# Designing a minibinder against a Marinomonas ferrichrome-binding protein

A tryptophan, set in a helix with lysine and glutamate nearby, is the landmark of this site on the ferrichrome-binding protein of Marinomonas mediterranea. Nothing was measured at the bench: all structures and binding outcomes here came from computation.

Target sequence: MNISYSTSRLRVYELQEVDVASKVNRIGLSIVELLTPSVVQSLPPYFHGIDTSTKAESWLTKMLAESRLCVVESKNADDVVGFIFAYDDGSGDVNIGYLLGEQYWGIGLAGEMLSGFIEIASHVSSDNSSNGSDWNVLIGGVDNDNIASIKLLTKLGFRPRSSQGSEVASGVSYFALTL

Starting 75-residue binder: MTLKENLKEVLEMIKEGEKDPYYLGGPAVELTEEDYDELYSKFADYPDDKELSDEDLVKIIEAIKKLMRRKRKEQ

The two are predicted to dock like this:
């Protein structure tokens, strides 16, 4: 099942490969605008330095190849305001990440976006083919210094989860939400 | 940007991401050098100066996804 939902201010949809040709130009421009240094500083290095349309196309290609990428749009302006990415390997444990452009911070949009995502997530399954698993657990890795994200995930019902060893070395904590 | 330049950049981003499998995901599918060579070989017959098209993006995405699915089954 493809991911698609709306909130009071947002429209969120999973970008499919079939839609890439018609949307890559607009989404690529949005990637350059949204992935600013302040937005990506808590994200892995391959999110950094995406400052041209060609780099944005490469980033988009990577994200679509490895994850289920959701585009987050404002209902009022039809602007892309962020992304949700879900790493669905079919196990039912789904690692997620998200970002919002810096101009969209501080007005409750991250909470609104993630609340809507959580609601739909209990109905999502891996590839609706013969061996897809229902999504069972959402997992988020958060820098220990990212107090805002920790508070947000906790408010949404995520709870700390033990990590696979290198948590202290990486400075990342994992939070899980059972669906 | 050419098709082959895009492919190289994408694969470099994937290789960089393998360094942090626990940060954004659980156990990642690690690709071997043979896996990367397979991906490069799928596009080797294209001219080196072929400009990247939107259709080429889709082909690259599908090739990588197919390889990733195969590698996941081998775990």

Binder helix 1 lay along target S58, W59 and K62, helix 3 crossed target V20, V24, T61 and A65, and a binder loop reached target P44 and Y174. Substitutions were made in the binder, and each trial was compared with the template, the best design up to that point.

## Trial 1: M13->N and Y22->W

With M13->N in helix 1 and Y22->W in the loop, predicted affinity fell steeply. M13 had rested against target Y46, S58, W59 and K62, while Y22 had leaned on target Y174 and hydrogen-bonded to it through the backbone. The variant could not be placed reliably on the target. Short, polar asparagine may have been a poor replacement for methionine against aromatic rings, or tryptophan too bulky for the loop. The starting design remained the template.

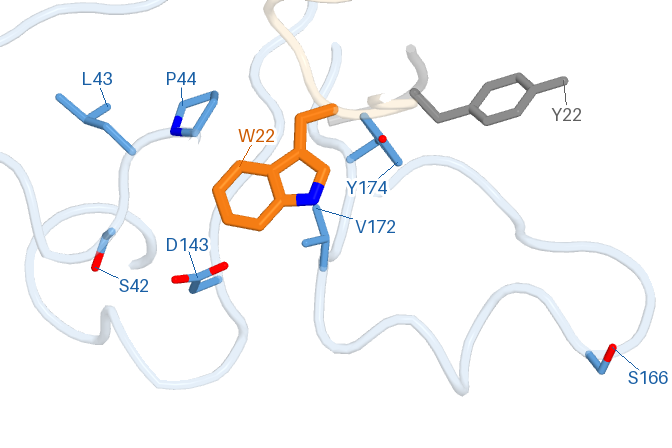
Y22->W near target P44, V172 and Y174, with the old side chain in gray, the new one in orange and target residues in blue. The close-ups each come from a single predicted structure, whose polar contacts are dashed; the discussion ignores those that don't recur across predictions.

## Trial 2: Y23->M and I64->K

Combining Y23->M in the loop with I64->K in helix 3 was predicted to destabilize the complex severely. Y23 had contacted target L43, P44, D143 and V172, with hydrogen bonds to the S42 backbone and, through its own backbone, to Y174. I64 had covered target A65. No dependable binding arrangement emerged for the variant. Methionine lacks tyrosine's ring and hydroxyl, and lysine brings charge to a nonpolar contact, so either could have been responsible. Both were discarded.

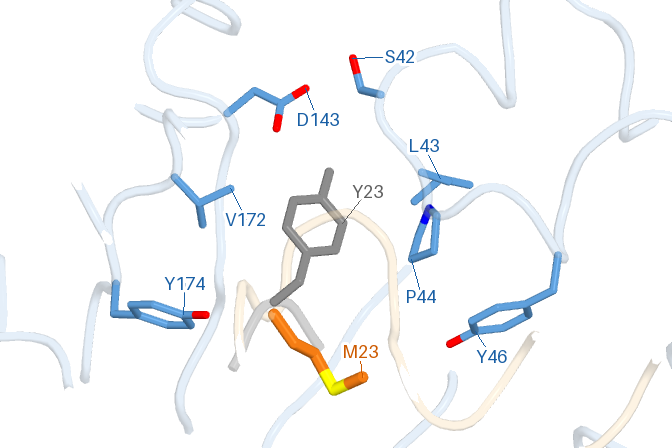
Y23->M near target S42, L43, P44 and Y174, with the variant overlaid on the earlier design's pose.

## Trial 3: N6->F

Predicted affinity rose with N6->F in helix 1. Asparagine had hydrogen-bonded to target S58, whereas phenylalanine lay across target E57, S58 and T61. These residues are polar, but their carbon atoms offer a surface for a ring, and covering it probably outweighed an exposed hydrogen bond.

Elsewhere, binder K65 reached target L64, and binder D54 came near the like-charged target E57. Binder V10, I14 and I60 lost contact with target K62, E66 and T61, respectively. The F6 variant became the template.

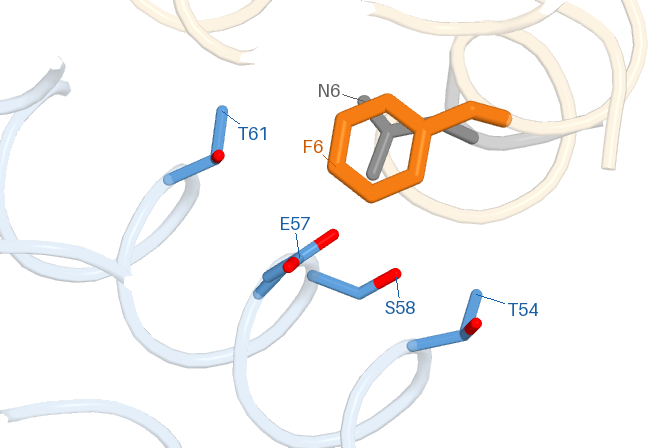
N6->F beside target T54, E57, S58 and T61.

## Trial 4: E62->Q

E62->Q in helix 3 left predicted affinity essentially unchanged. Both side chains only grazed target E17. Removing a negative charge near another can relieve repulsion, but this pair may have been too loosely associated to matter. The template kept E62.

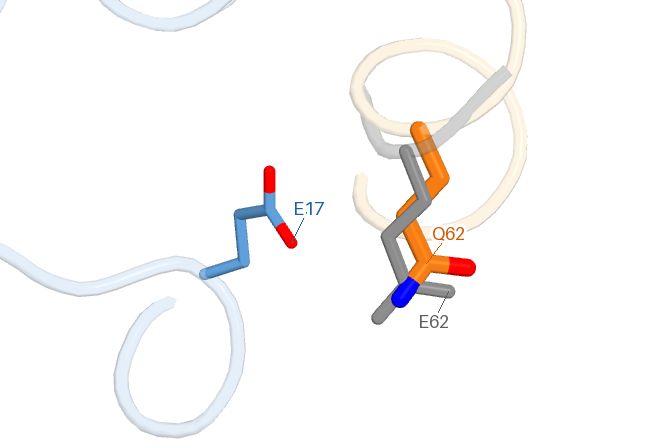
E62->Q near target E17.

## Trial 5: G25->V and P27->H

The loop substitutions G25->V and P27->H brought a large drop in predicted affinity. The G25 backbone had hydrogen-bonded to target N95, and P27 had brushed target D89. Neither replacement held a consistent contact, and the binder shifted on the target. Binder L24 left target P44 and F47, and binder E9 no longer packed against target S58.

Glycine permits backbone angles that valine disfavors, and proline restrains a loop, so either change could have altered the loop's shape. Neither was retained.

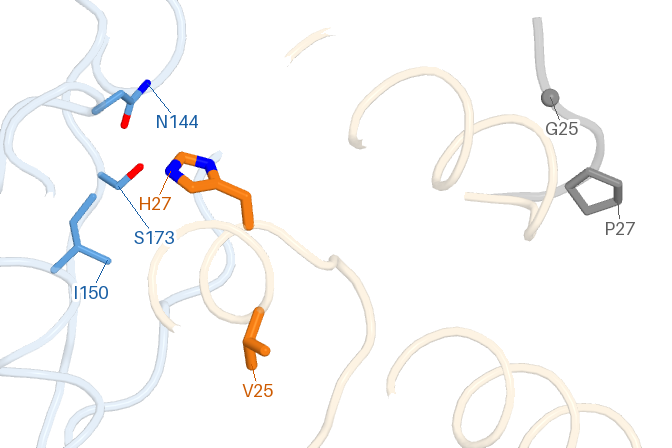
G25->V and P27->H with target N144, I150 and S173, the old binder overlaid on the new pose.

## Trial 6: M1->I

M1->I, at the binder's N terminus, made no appreciable difference to predicted affinity. Isoleucine touched target T54 as methionine had, suggesting that either nonpolar shape sufficed. The hydrogen bond from the binder's G25 backbone to target N95 disappeared without an evident penalty, so its loss alone was unlikely to explain trial 5. M1 stayed.

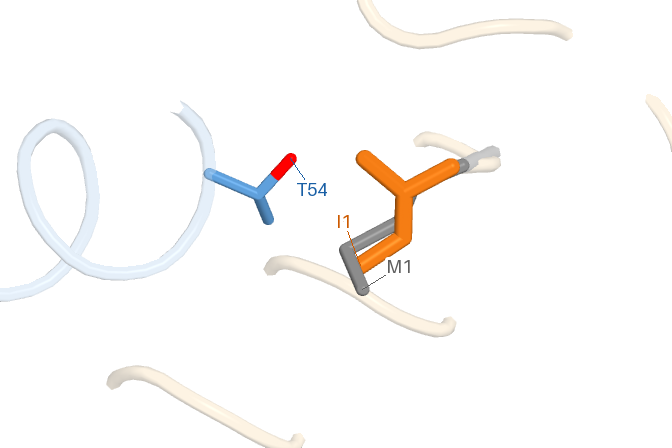
M1->I beside target T54.

## Trial 7: D54->P and L57->I

Together, D54->P and L57->I in helix 3 were predicted to stabilize the complex. Proline preserved the aspartate's contacts with target A21 and V24 while removing a negative charge near target E57. Isoleucine kept the leucine's contact with target E57 but gave up target V20 and V24.

Binder E9 gained a hydrogen bond to target S58, and binder V58 reached target A21. The links from binder L24, G25 and K65 to target Y87, N95 and L64, respectively, were absent. Proline suits the start of a helix and a nonpolar patch, a plausible reason for the gain, but neither substitution was tested alone. Both entered the template.

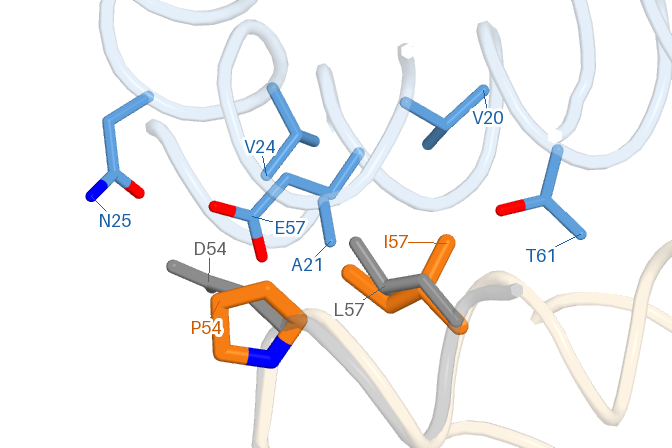
D54->P and L57->I near target V20, A21, V24 and E57.

## Trial 8: G17->S

Predicted affinity held level with G17->S in helix 1. Glycine had scarcely reached target Y46, while serine settled against it and hydrogen-bonded to target K62. The new bond may have merely replaced bonds to water. The substitution was not carried forward.

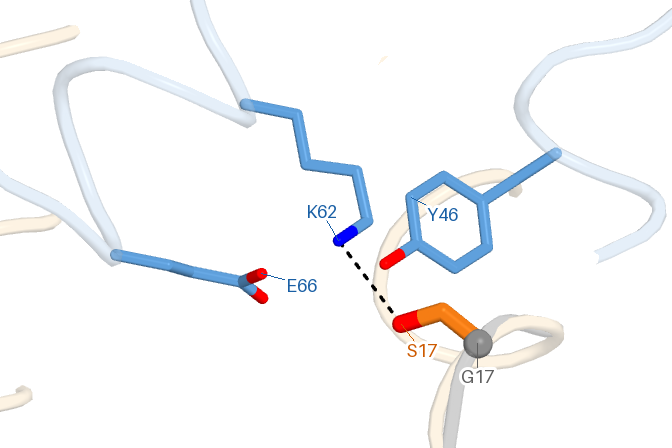
G17->S beside target Y46, K62 and E66.

## Trial 9: G17->S and E62->R

Pairing G17->S with E62->R in helix 3 neither raised nor lowered predicted affinity appreciably. Serine again engaged target Y46 and K62. Arginine turned the like-charge pairing with target E17 into a salt bridge, and binder Y23 picked up target G141. Binder K65 already bridged to that glutamate, which may have limited the value of another positive partner. The template was unchanged.

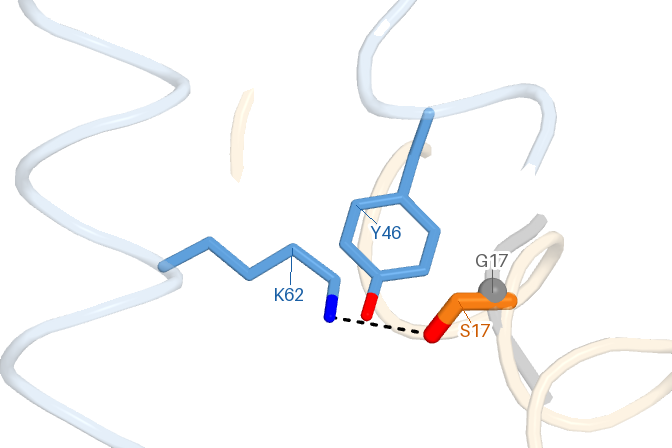
G17->S beside target Y46 and K62.

## Trial 10: E62->R and K65->R

With E62->R and K65->R in helix 3, the predicted stability of the complex stayed about the same. R62 lay against target E17 and formed a salt bridge in place of the like-charge pairing. R65 retained lysine's bridge to target E17 and contact with target A65, adding a hydrogen bond to the target's L64 backbone.

Binder I61 lost target E17, and binder L24 exchanged target P44 for Y87. The cost of stripping water from the arginines may have offset their new bonds. Neither was kept.

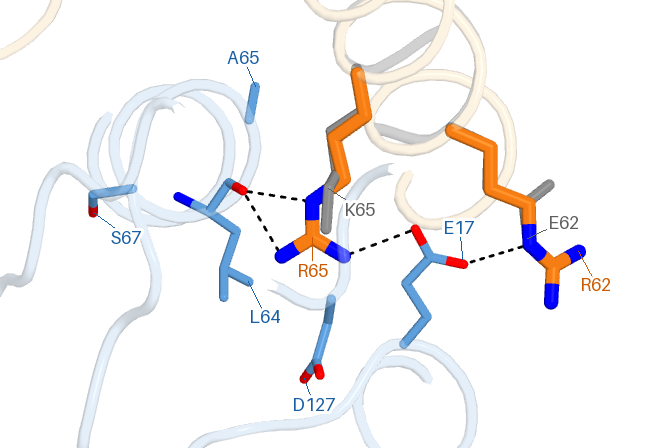
E62->R and K65->R near target E17, L64 and A65.

## Trial 11: E9->Q

E9->Q in helix 1 was neutral for predicted affinity. Glutamine maintained the packing and hydrogen bond with target S58 and added a bond to the target's T54 backbone, while binder L24 regained target Y87. Serine can bond to an amide or a carboxylate, so the charge appeared dispensable. The template retained E9.

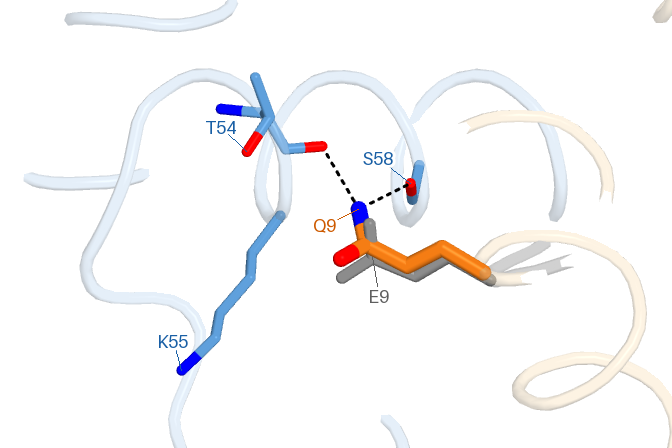
E9->Q beside target T54, K55 and S58.

## Trial 12: I14->M

No clear change in predicted affinity followed I14->M in helix 1. Both residues rested on target K62, whose hydrocarbon stem seemingly accepted a branched or an unbranched neighbor. Binder A28 also came into contact with target D89. I14 remained in place.

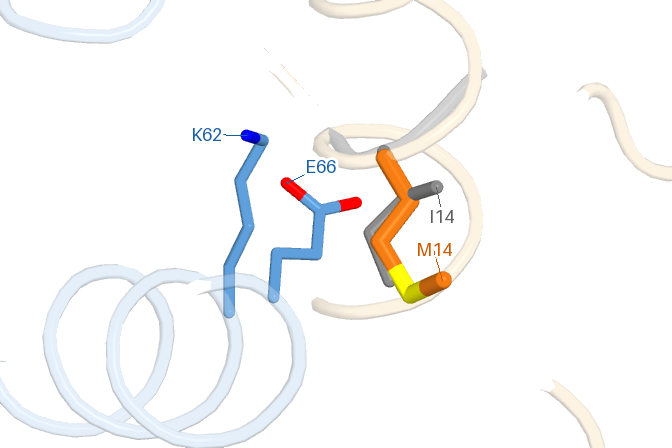
I14->M near target K62 and E66.

## Trial 13: K65->R

On its own, K65->R in helix 3 matched the template's predicted affinity. Arginine again preserved the contacts with target E17 and A65, including the salt bridge, and bonded to the target's L64 backbone. Either long, positive side chain appeared adequate, and lysine was kept.

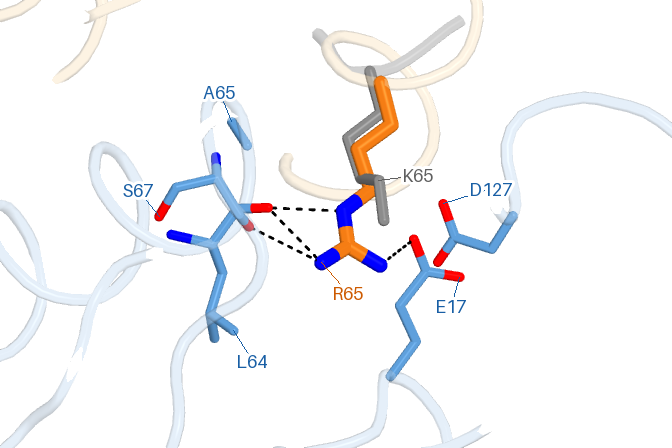
K65->R near target E17, L64 and A65.

## Trial 14: M68->R

M68->R in helix 3 was predicted to leave the complex about as stable as before. Arginine lay against target E66 as methionine had and added a salt bridge, while binder L24 lost target P44. Water competes for surface charges, which may explain why the bridge brought no net gain. The substitution was set aside.

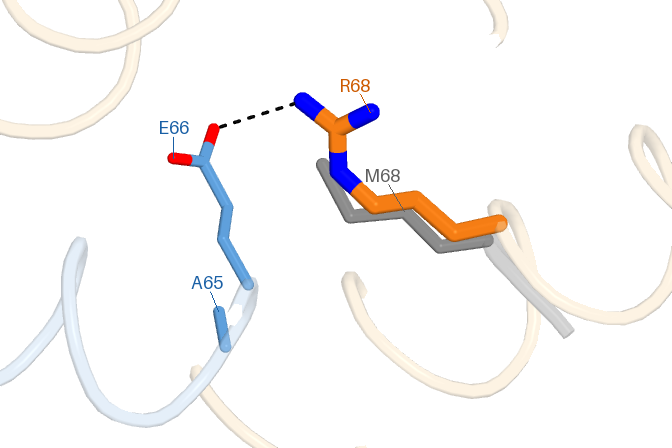
M68->R beside target A65 and E66.

## Trial 15: Y22->L

Predicted affinity was little affected by Y22->L in the loop. Tyrosine had rested on target V172, whereas leucine only skimmed target V172 and Y174. Binder L24 again lost target P44. An aromatic ring thus seemed unnecessary here in this template, although that did not settle the effect of tryptophan in trial 1. Y22 was retained.

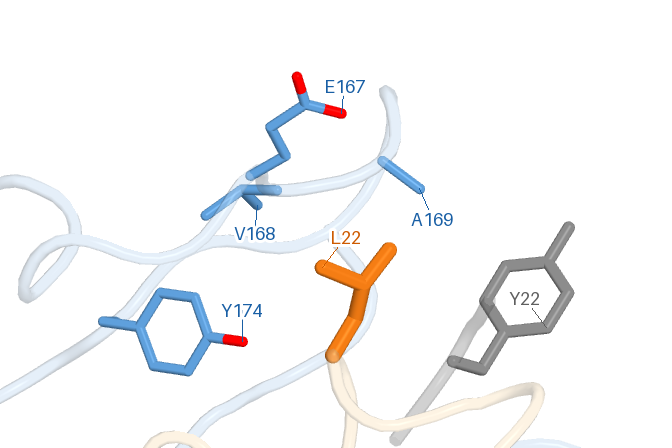
Y22->L with target E167, V168, A169 and Y174, the old binder overlaid on the new pose.

## The best design

The best design came from trial 7 and carried N6->F, D54->P and L57->I. Its predicted affinity was far above the starting design's, and its interface was modelled with confidence.

Final sequence: MTLKEFLKEVLEMIKEGEKDPYYLGGPAVELTEEDYDELYSKFADYPDDKELSPEDIVKIIEAIKKLMRRKRKEQ

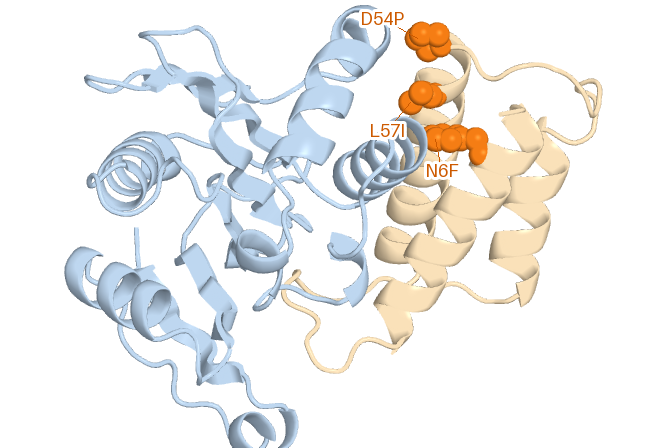
The final complex, with the target in pale blue, the binder in pale orange and side chains that differ from the start as orange spheres.

## What the target wants from a binder

The predictions favored nonpolar coverage of the target's helices. On binder helix 1, that meant an aromatic ring at position 6 over target E57, S58 and T61, the only substitution to help on its own. Beside it, binder V10 covered target S58 and T61, and binder M13 met target W59 and K62. Either glutamate or glutamine served at position 9, and either isoleucine or methionine at 1 and 14.

On helix 3, the predictions favored P54 and I57 as a pair, with no acid at position 54 near target E57. Nonpolar V58, I61 and I64 covered the target surface formed by V20, A21, T61, L64 and A65. Lysine or arginine at position 65 paired with target E17. Extra hydrogen bonds or salt bridges from binder positions 9, 17, 62, 65 and 68 offered no clear predicted benefit.

The combinations to avoid were M13->N with Y22->W, Y23->M with I64->K, and G25->V with P27->H. Each altered the loop, and the first two also put a polar or charged residue at a nonpolar helix contact. Individual blame remained unresolved, so the predictions favored keeping binder M13 and I64 nonpolar and preserving binder Y23, G25 and P27.